The target is LuxU, a phosphorelay protein from Vibrio. Its site is a mostly helical surface where leucine, valine, methionine and phenylalanine side chains lie among polar ones. The binder is a nanobody, numbered sequentially along its chain.

Target sequence: MAESYLELTKLEQLKVQVGEAMFPTLLGLFKQELNEYREQLVGGDAEQIGRICHAIKGSAPSFGAKPLTQLATEMDLLFKSGRKEELQQQVPQLLEMLSNTEQGVNKLL

Starting nanobody: EVQLVESGGGLVQAGESLRLSCAASGSISDAKFLGWYRQPPGKQREGVAAIFLRHMLWYAESVKGRFAISKANAKNTVYLQMNSLRPEDTAVYYCKVGGNGRGYWGQGTQVTVSS

Here is the predicted structure of the unmutated complex.
């Protein structure tokens, strides 16, 4: 289950890039970002949701968080296309994906 | 191979500031890890501050709010601004640019904070 939310080969590549000693620290920072995004999405308007999706696209791929990256990319397109109702309808799915991705990170820590 | 040279250390009094520089012989713009470590007298080397993935900042709890890490890609230089220095900040400070394999370390610069 954790592997389905995080691609382990990407995580090994990341560990090599940042160094083994600091890799757990980097995972902790990612976990903190995921948790903060969940908090900010509660009651967030379309502008906030779009900002969060853009931020996810910037960091999540490096961690191999492919399902999260794919959903955030789709939602960013909805935001940029002005489809704000459809964007809002996707928030429960994004919250669930953020939670599942965070649980995957926890198993690595 | 990238060579790193730290500078800016010295003897200062508690409450004063110093800025450390780490000049790299090659480009640091693609580095996935840029960090400062320190080794206090008689202790193991410990992490102080880092830039991960070109943008994610981390600080040890003992230095949060007092130290700031930054970089200038055009100068291939990593900085550590150290404010409100305390005697317990006394250490040899090292920069590290990682990190295919082991990464690259500088030679260190001494910071001594007297009370």
């Amino acid at each position: 289950m954790a592997e389905s939310y995080l691609e382990l080969t990407k995580l090994e590549q990341l560990k090599v890039q940042v160094g083994e000693a600091m890799f757990p620290t980097l995972l902790g920072l990612f976990k903190q970002e995921l948790n903060e995004y969940r908090e900010q999405l509660v009651g967030g308007d379309a502008e906030q949701i779009g900002r969060i999706c853009h931020a996810i696209k910037g960091s999540a791929p490096s961690f191999g968080a492919k399902p999260l990256t794919q959903l955030a990319t789709e939602m960013d397109l909805l935001f940029k296309s002005g489809r704000k109702e459809e964007l809002q309808q996707q928030v429960p799915q994004l919250l669930e994906m953020l939670s599942n991705t965070e649980q995957g990170v926890n198993k690595l820590l | 191979e990238v060579q790193l040279v730290e500078s800016g250390g010295g003897l200062v009094q508690a409450g004063e500031s110093l800025r450390l520089s780490c000049a790299a012989s090659g480009s640091i713009s693609d580095a996935k890890f840029l960090g400062w470590y320190r080794q206090p007298p008689g202790k193991q080397r410990e992490g102080v501050a880092a830039i991960f993935l070109r943008h994610m900042l981390w600080y040890a709890e003992s230095v949060k709010g007092r130290f700031a890490i930054s970089k200038a890609n055009a100068k291939n230089t990593v900085y550590l601004q150290m404010n409100s220095l305390r005697p317990e900040d006394t250490a040899v400070y090292y920069c590290k640019v990682g990190g295919n394999g082991r990464g690259y370390w500088g030679q260190g610069t001494q910071v001594t904070v007297s009370s």

All structures and binding changes here come from a computer model's assessment of each variant, and none is measured. Each step makes a substitution in the current lead, the best design so far, and is compared with it.

Step 1. Does Met56Val, in CDR2, make this a better or a worse binder?

Result: A far worse binder, by prediction. Met56 packs against the target's Leu26, Leu29 and Phe63, while the valine variant cannot be placed reliably. Valine is also hydrophobic, but probably lacks methionine's reach and flexibility. The starting design remains the lead.

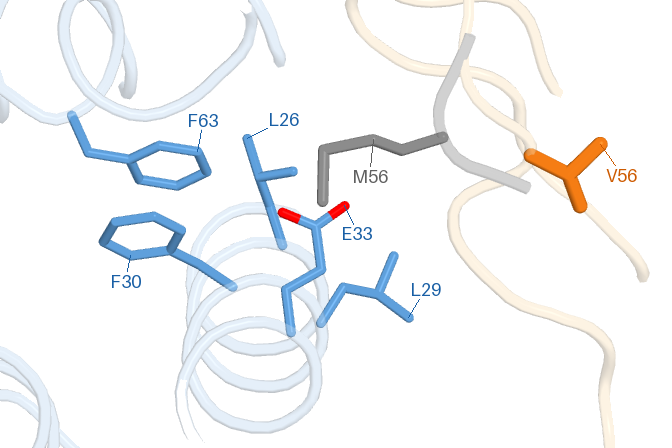
Met56Val laid onto the earlier pose, with the old side chain gray, the new one orange, and target residues including Leu26, Leu29 and Phe63 blue. Here and below, any dashes link polar atoms that lie close in one sampled model; the discussion ignores those that don't recur across predictions.

Step 2. In what direction, if any, does Gly101Leu in CDR3 move binding?

Result: Predicted binding stays about where it is. Gly101 only grazes the target's Val16, and leucine finds no lasting contact, so the added bulk seems to go unused. It is not kept.

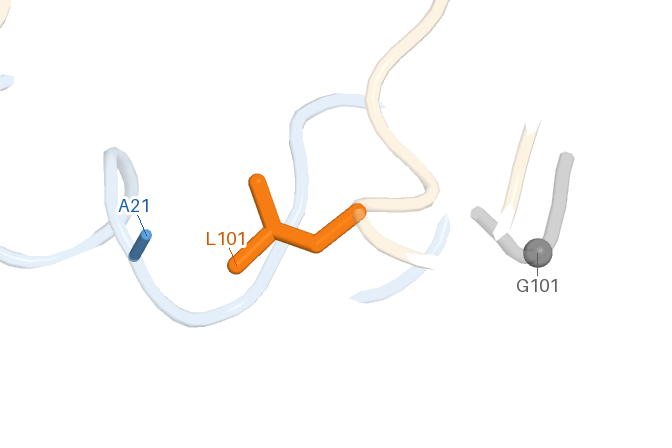
Gly101Leu near target Ala21, with the old binder laid onto the new pose.

Step 3. Suppose we swap in Phe52Tyr, in CDR2. Is that an upgrade?

Result: No, a predicted downgrade, and it is dropped. Phe52 nestles among the target's Val18, Met22, Thr25, Leu26 and Leu29. With tyrosine the binding position becomes uncertain, perhaps because a hydroxyl is costly to bury in such oily surroundings.

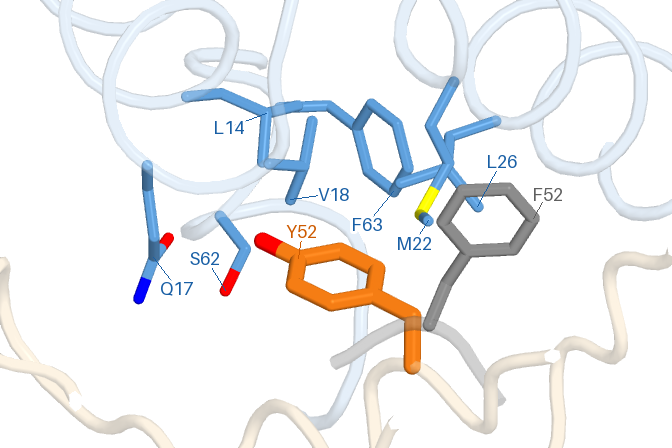
Phe52Tyr with target residues including Val18, Met22, Leu26 and Phe63.

Step 4. Is the Arg54Gly variant, changed in CDR2, predicted to be the better binder?

Result: Yes, predicted better, and it becomes the current lead. Neither residue holds a contact with the target, and the binder's Phe33 even loses its packing on target Val18, so contacts do not explain the gain. Glycine may let the loop turn more comfortably.

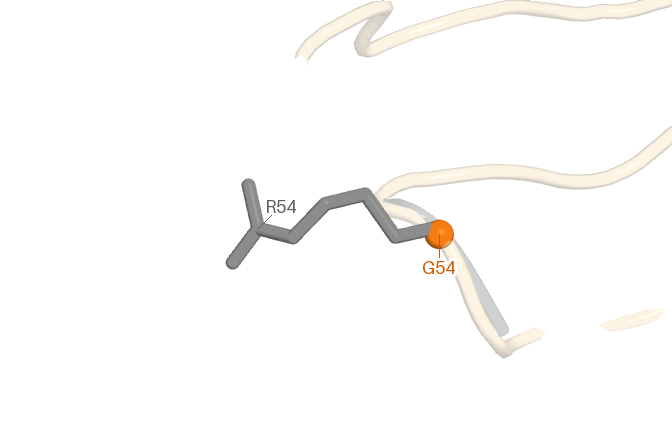
Arg54Gly, with no target residue near enough to draw.

Step 5. Should we worry about Trp58Gln in CDR2, or welcome it?

Result: Worry, as binding is predicted to worsen sharply. Trp58 lies against the target's Met22, Thr25 and Leu29, and glutamine leaves no dependable pose. A smaller, polar side chain probably cannot replace the broad ring. Trp58 stays.

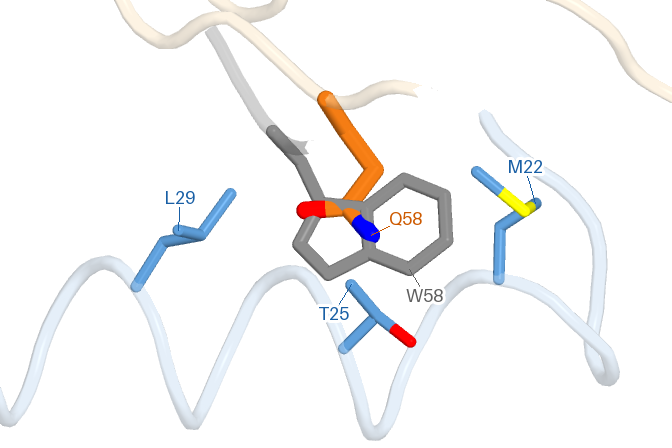
Trp58Gln beside target Met22, Thr25 and Leu29.

Step 6. Put plainly, does Lys32Thr in CDR1 help or harm binding?

Result: It harms predicted binding, so Lys32 stays. Threonine keeps lysine's packing on target Gln17 and adds a hydrogen bond to it. The binder's Leu53 and Met56 also pick up target Ser62 and Glu33, respectively. These gains leave the decline unexplained, though lysine's length or charge may matter.

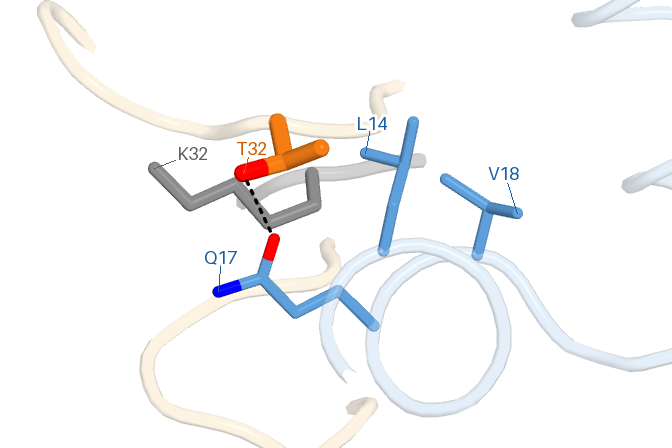
Lys32Thr beside target Leu14, Gln17 and Val18.

Step 7. Does Trp58Asp make this a better or a worse binder?

Result: A much worse one, the model predicts, and it is discarded. In place of tryptophan's packing on target Met22, Thr25 and Leu29, there is again no trustworthy pose. Neutral glutamine and charged aspartate both fare badly, which suggests that losing the large hydrophobic surface is the shared problem.

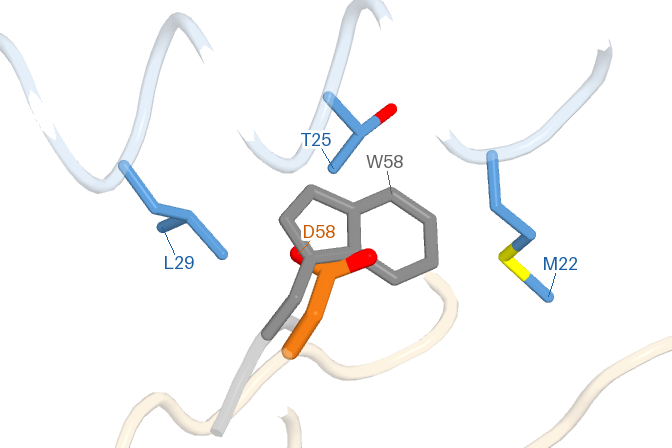
Trp58Asp beside target Met22, Thr25 and Leu29.

Step 8. Which way, if any, does Gly99Leu in CDR3 move binding?

Result: Upward in the prediction, making Arg54Gly/Gly99Leu the current lead. Glycine brushes the target's Gln17, Val18 and Gly19, and leucine brushes only Gln17. Elsewhere, the binder's Lys32 now packs on target Leu14 and hydrogen-bonds to Ser62, and its Phe33 regains Val18, although its Met56 loses Leu26. Leucine may act indirectly, by settling the neighbouring loops.

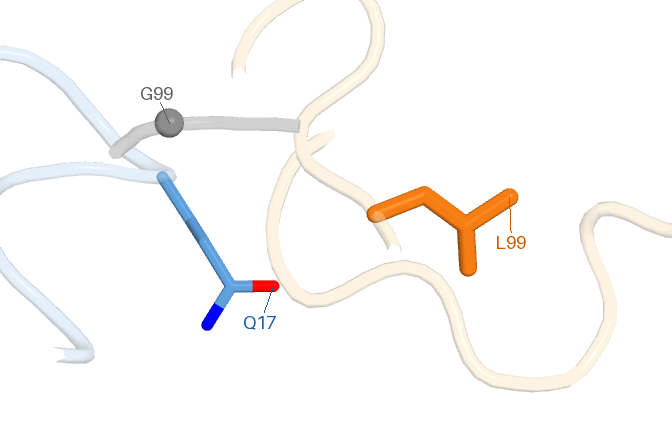
Gly99Leu beside target Gln17, with the old binder laid onto the new pose.

Step 9. Suppose we swap in Lys32Leu. Is that an upgrade?

Result: No, the model expects a downgrade, and the lead is unchanged. Leucine preserves the packing on target Leu14 and Gln17 but cannot hydrogen-bond to Ser62. Other contacts shift both ways, and the binder's His55 loses its bond to target Glu33. Taken with threonine, this suggests the position suits a long side chain with a charged tip.

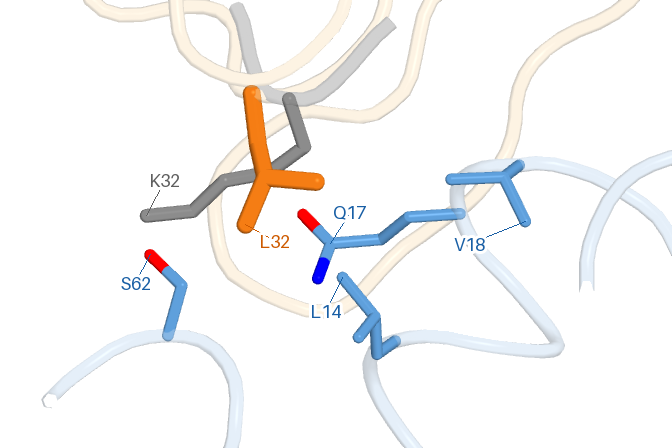
Lys32Leu with target Leu14, Gln17, Val18 and Ser62.

Step 10. Is the Asn100Pro variant, changed in CDR3, predicted to be the better binder?

Result: No, predicted worse, so Asn100 stays. Its backbone hydrogen-bonds to target Gln17, whereas proline makes only glancing contact. The binder's Gly101 also loses its backbone bond to Gln17, and its Met56 trades target Phe63 for Leu26. Proline lacks a backbone NH and restricts the chain, which probably disturbs this loop's fit.

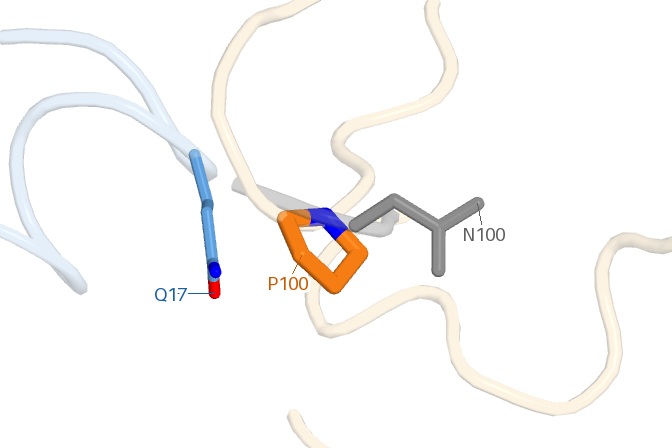
Asn100Pro beside target Gln17.

Step 11. Is Met56His a cause for worry or for hope?

Result: For worry, with a large predicted loss, and it is not kept. Methionine's packing on target Leu29, Phe30 and Phe63 gives way to a hydrogen bond with Glu33, while the binder's His55 loses its own bond to Glu33. A polar link seems a poor trade for filling this hydrophobic patch, and histidine, like valine, lacks methionine's flexible chain.

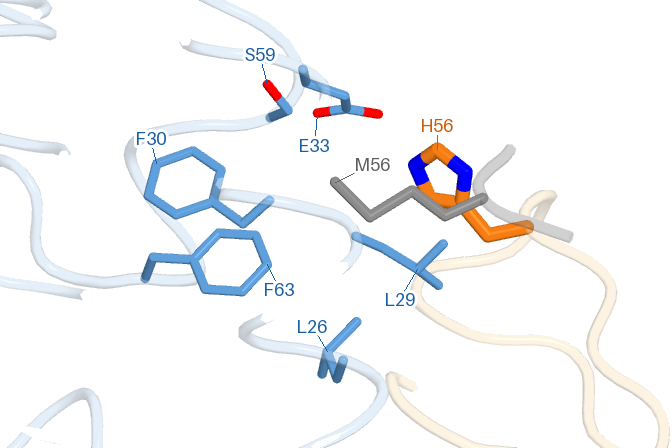
Met56His with target residues including Leu29, Phe30, Glu33 and Phe63.

Step 12. Plainly, does Leu99Asp help or harm binding?

Result: It does great harm to predicted binding, so Leu99 stays. Both residues merely skim target Gln17, and the binder's Lys32 loses its packing on target Leu14. That hardly accounts for so large a drop. A negative charge may be unwelcome where leucine and glycine both fit.

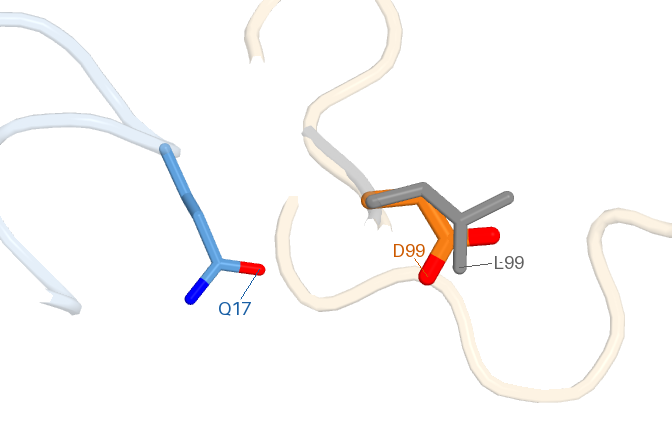
Leu99Asp beside target Gln17.

Step 13. Does Phe33Met, in CDR1, give a better or a worse binder?

Result: A better binder, by prediction, and Phe33Met/Arg54Gly/Gly99Leu is now the current lead. Methionine packs on target Val18 and Met22 just as phenylalanine does, while the binder's Phe52 loses target Thr25. The contacts reveal no clear cause, but a flexible chain may fit this hydrophobic surface more closely than a rigid ring.

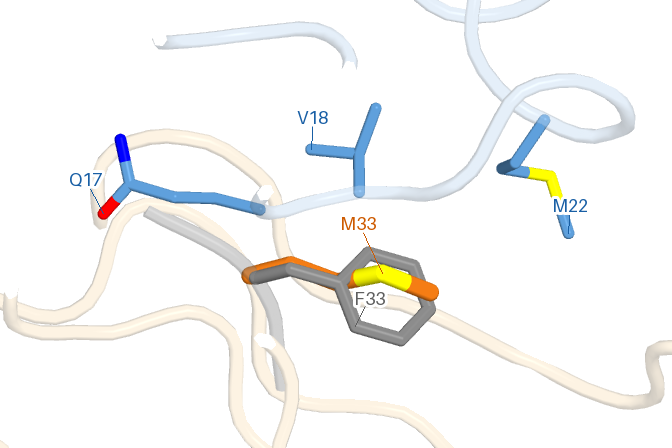
Phe33Met with target Gln17, Val18 and Met22.

Step 14. In what direction, if any, does His55Arg in CDR2 move binding?

Result: Downward, according to the model, so His55 stays. Histidine hydrogen-bonds to target Glu33, while arginine forms a salt bridge with it and a hydrogen bond to Ser59. These attractive contacts do not explain the decline. Ordering a long side chain and stripping away its water may cost more than they return.

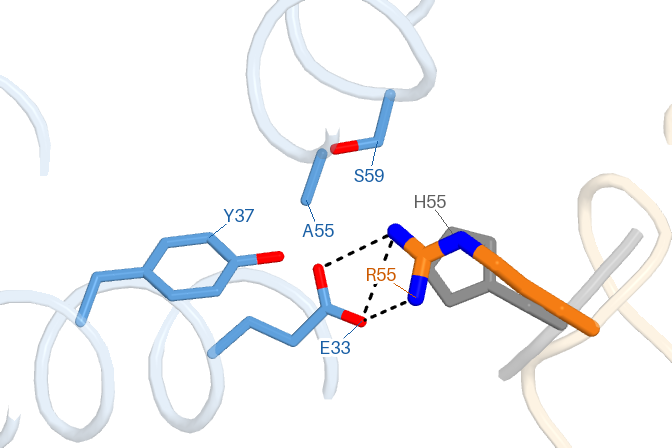
His55Arg with target Glu33, Tyr37, Ala55 and Ser59.

Step 15. Suppose we swap in His55Gln. Is that an upgrade?

Result: No, a predicted downgrade, and it is set aside. Glutamine gives up the bond to target Glu33 and only grazes Ala55, Gly58 and Ser59. Since arginine reaches Glu33 and also falls short, histidine's compact ring may matter as well as its bond.

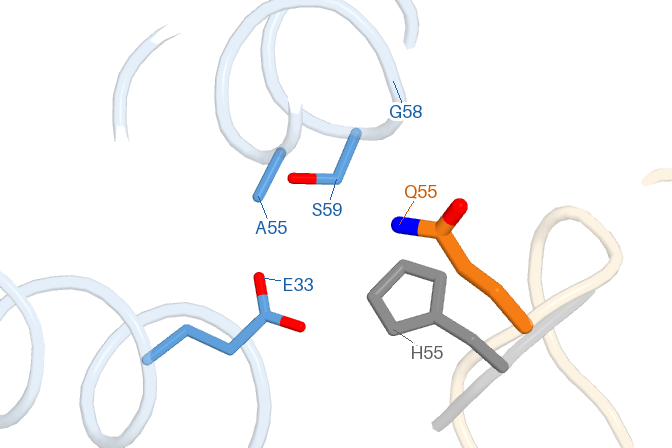
His55Gln with target Glu33, Ala55, Gly58 and Ser59.

Step 16. Is the Gly101Tyr variant predicted to be the better binder?

Result: No, predicted comparable, so Gly101 stays. Tyrosine retains the backbone hydrogen bond to target Gln17 and adds packing on Gln13. As with leucine, side-chain bulk here seems to matter little.

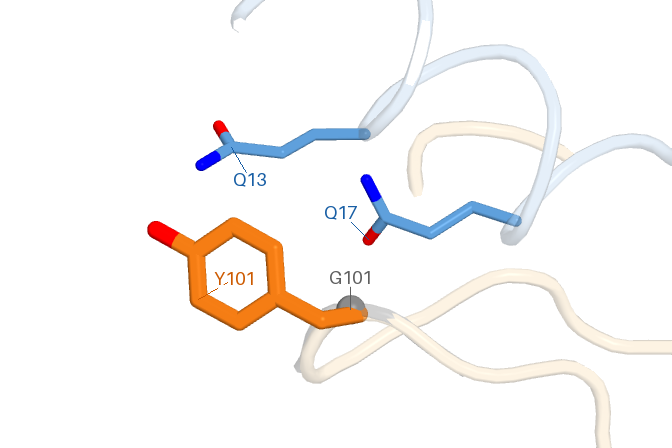
Gly101Tyr beside target Gln13 and Gln17.

The best design overall is Phe33Met/Arg54Gly/Gly99Leu. It is predicted to bind far better than the starting nanobody, and its interface is modelled with confidence.

Final sequence: EVQLVESGGGLVQAGESLRLSCAASGSISDAKMLGWYRQPPGKQREGVAAIFLGHMLWYAESVKGRFAISKANAKNTVYLQMNSLRPEDTAVYYCKVGLNGRGYWGQGTQVTVSS

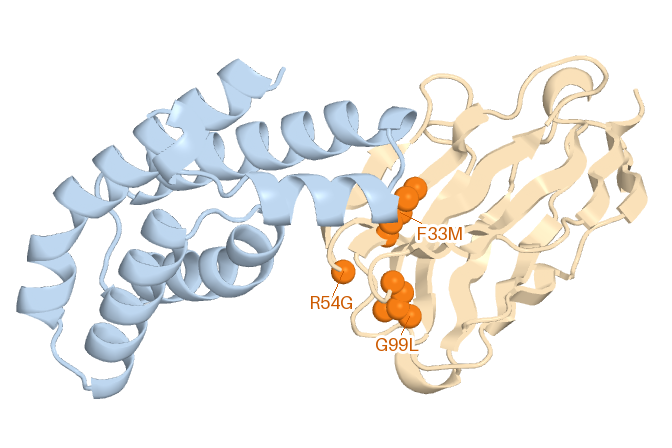
The whole final complex, with the target pale blue, the binder pale orange and the side chains that differ from the start as orange spheres.

The predictions favor a binder that covers the target's hydrophobic surface, from Val18 and Met22 across to Leu26, Leu29, Phe30 and Phe63. The binder's Phe52, Met56 and Trp58 appear to carry this interface, needing a nonpolar ring, a flexible hydrophobic chain and a broad aromatic face, respectively. Methionine is preferred to phenylalanine at binder position 33, and Tyr37 and Leu53 add packing, though neither is varied here.

Around that core, the predictions favor the binder's Lys32 reaching target Ser62, its His55 meeting Glu33, and a CDR3 backbone able to hydrogen-bond to Gln17. Glycine at binder position 54 and leucine at 99 seem to help indirectly, while 101 tolerates bulk without benefit. They argue against polar or shortened side chains at 52, 56 and 58, aspartate at 99 and proline at 100. An extra hydrogen bond or salt bridge is not enough by itself to improve predicted binding.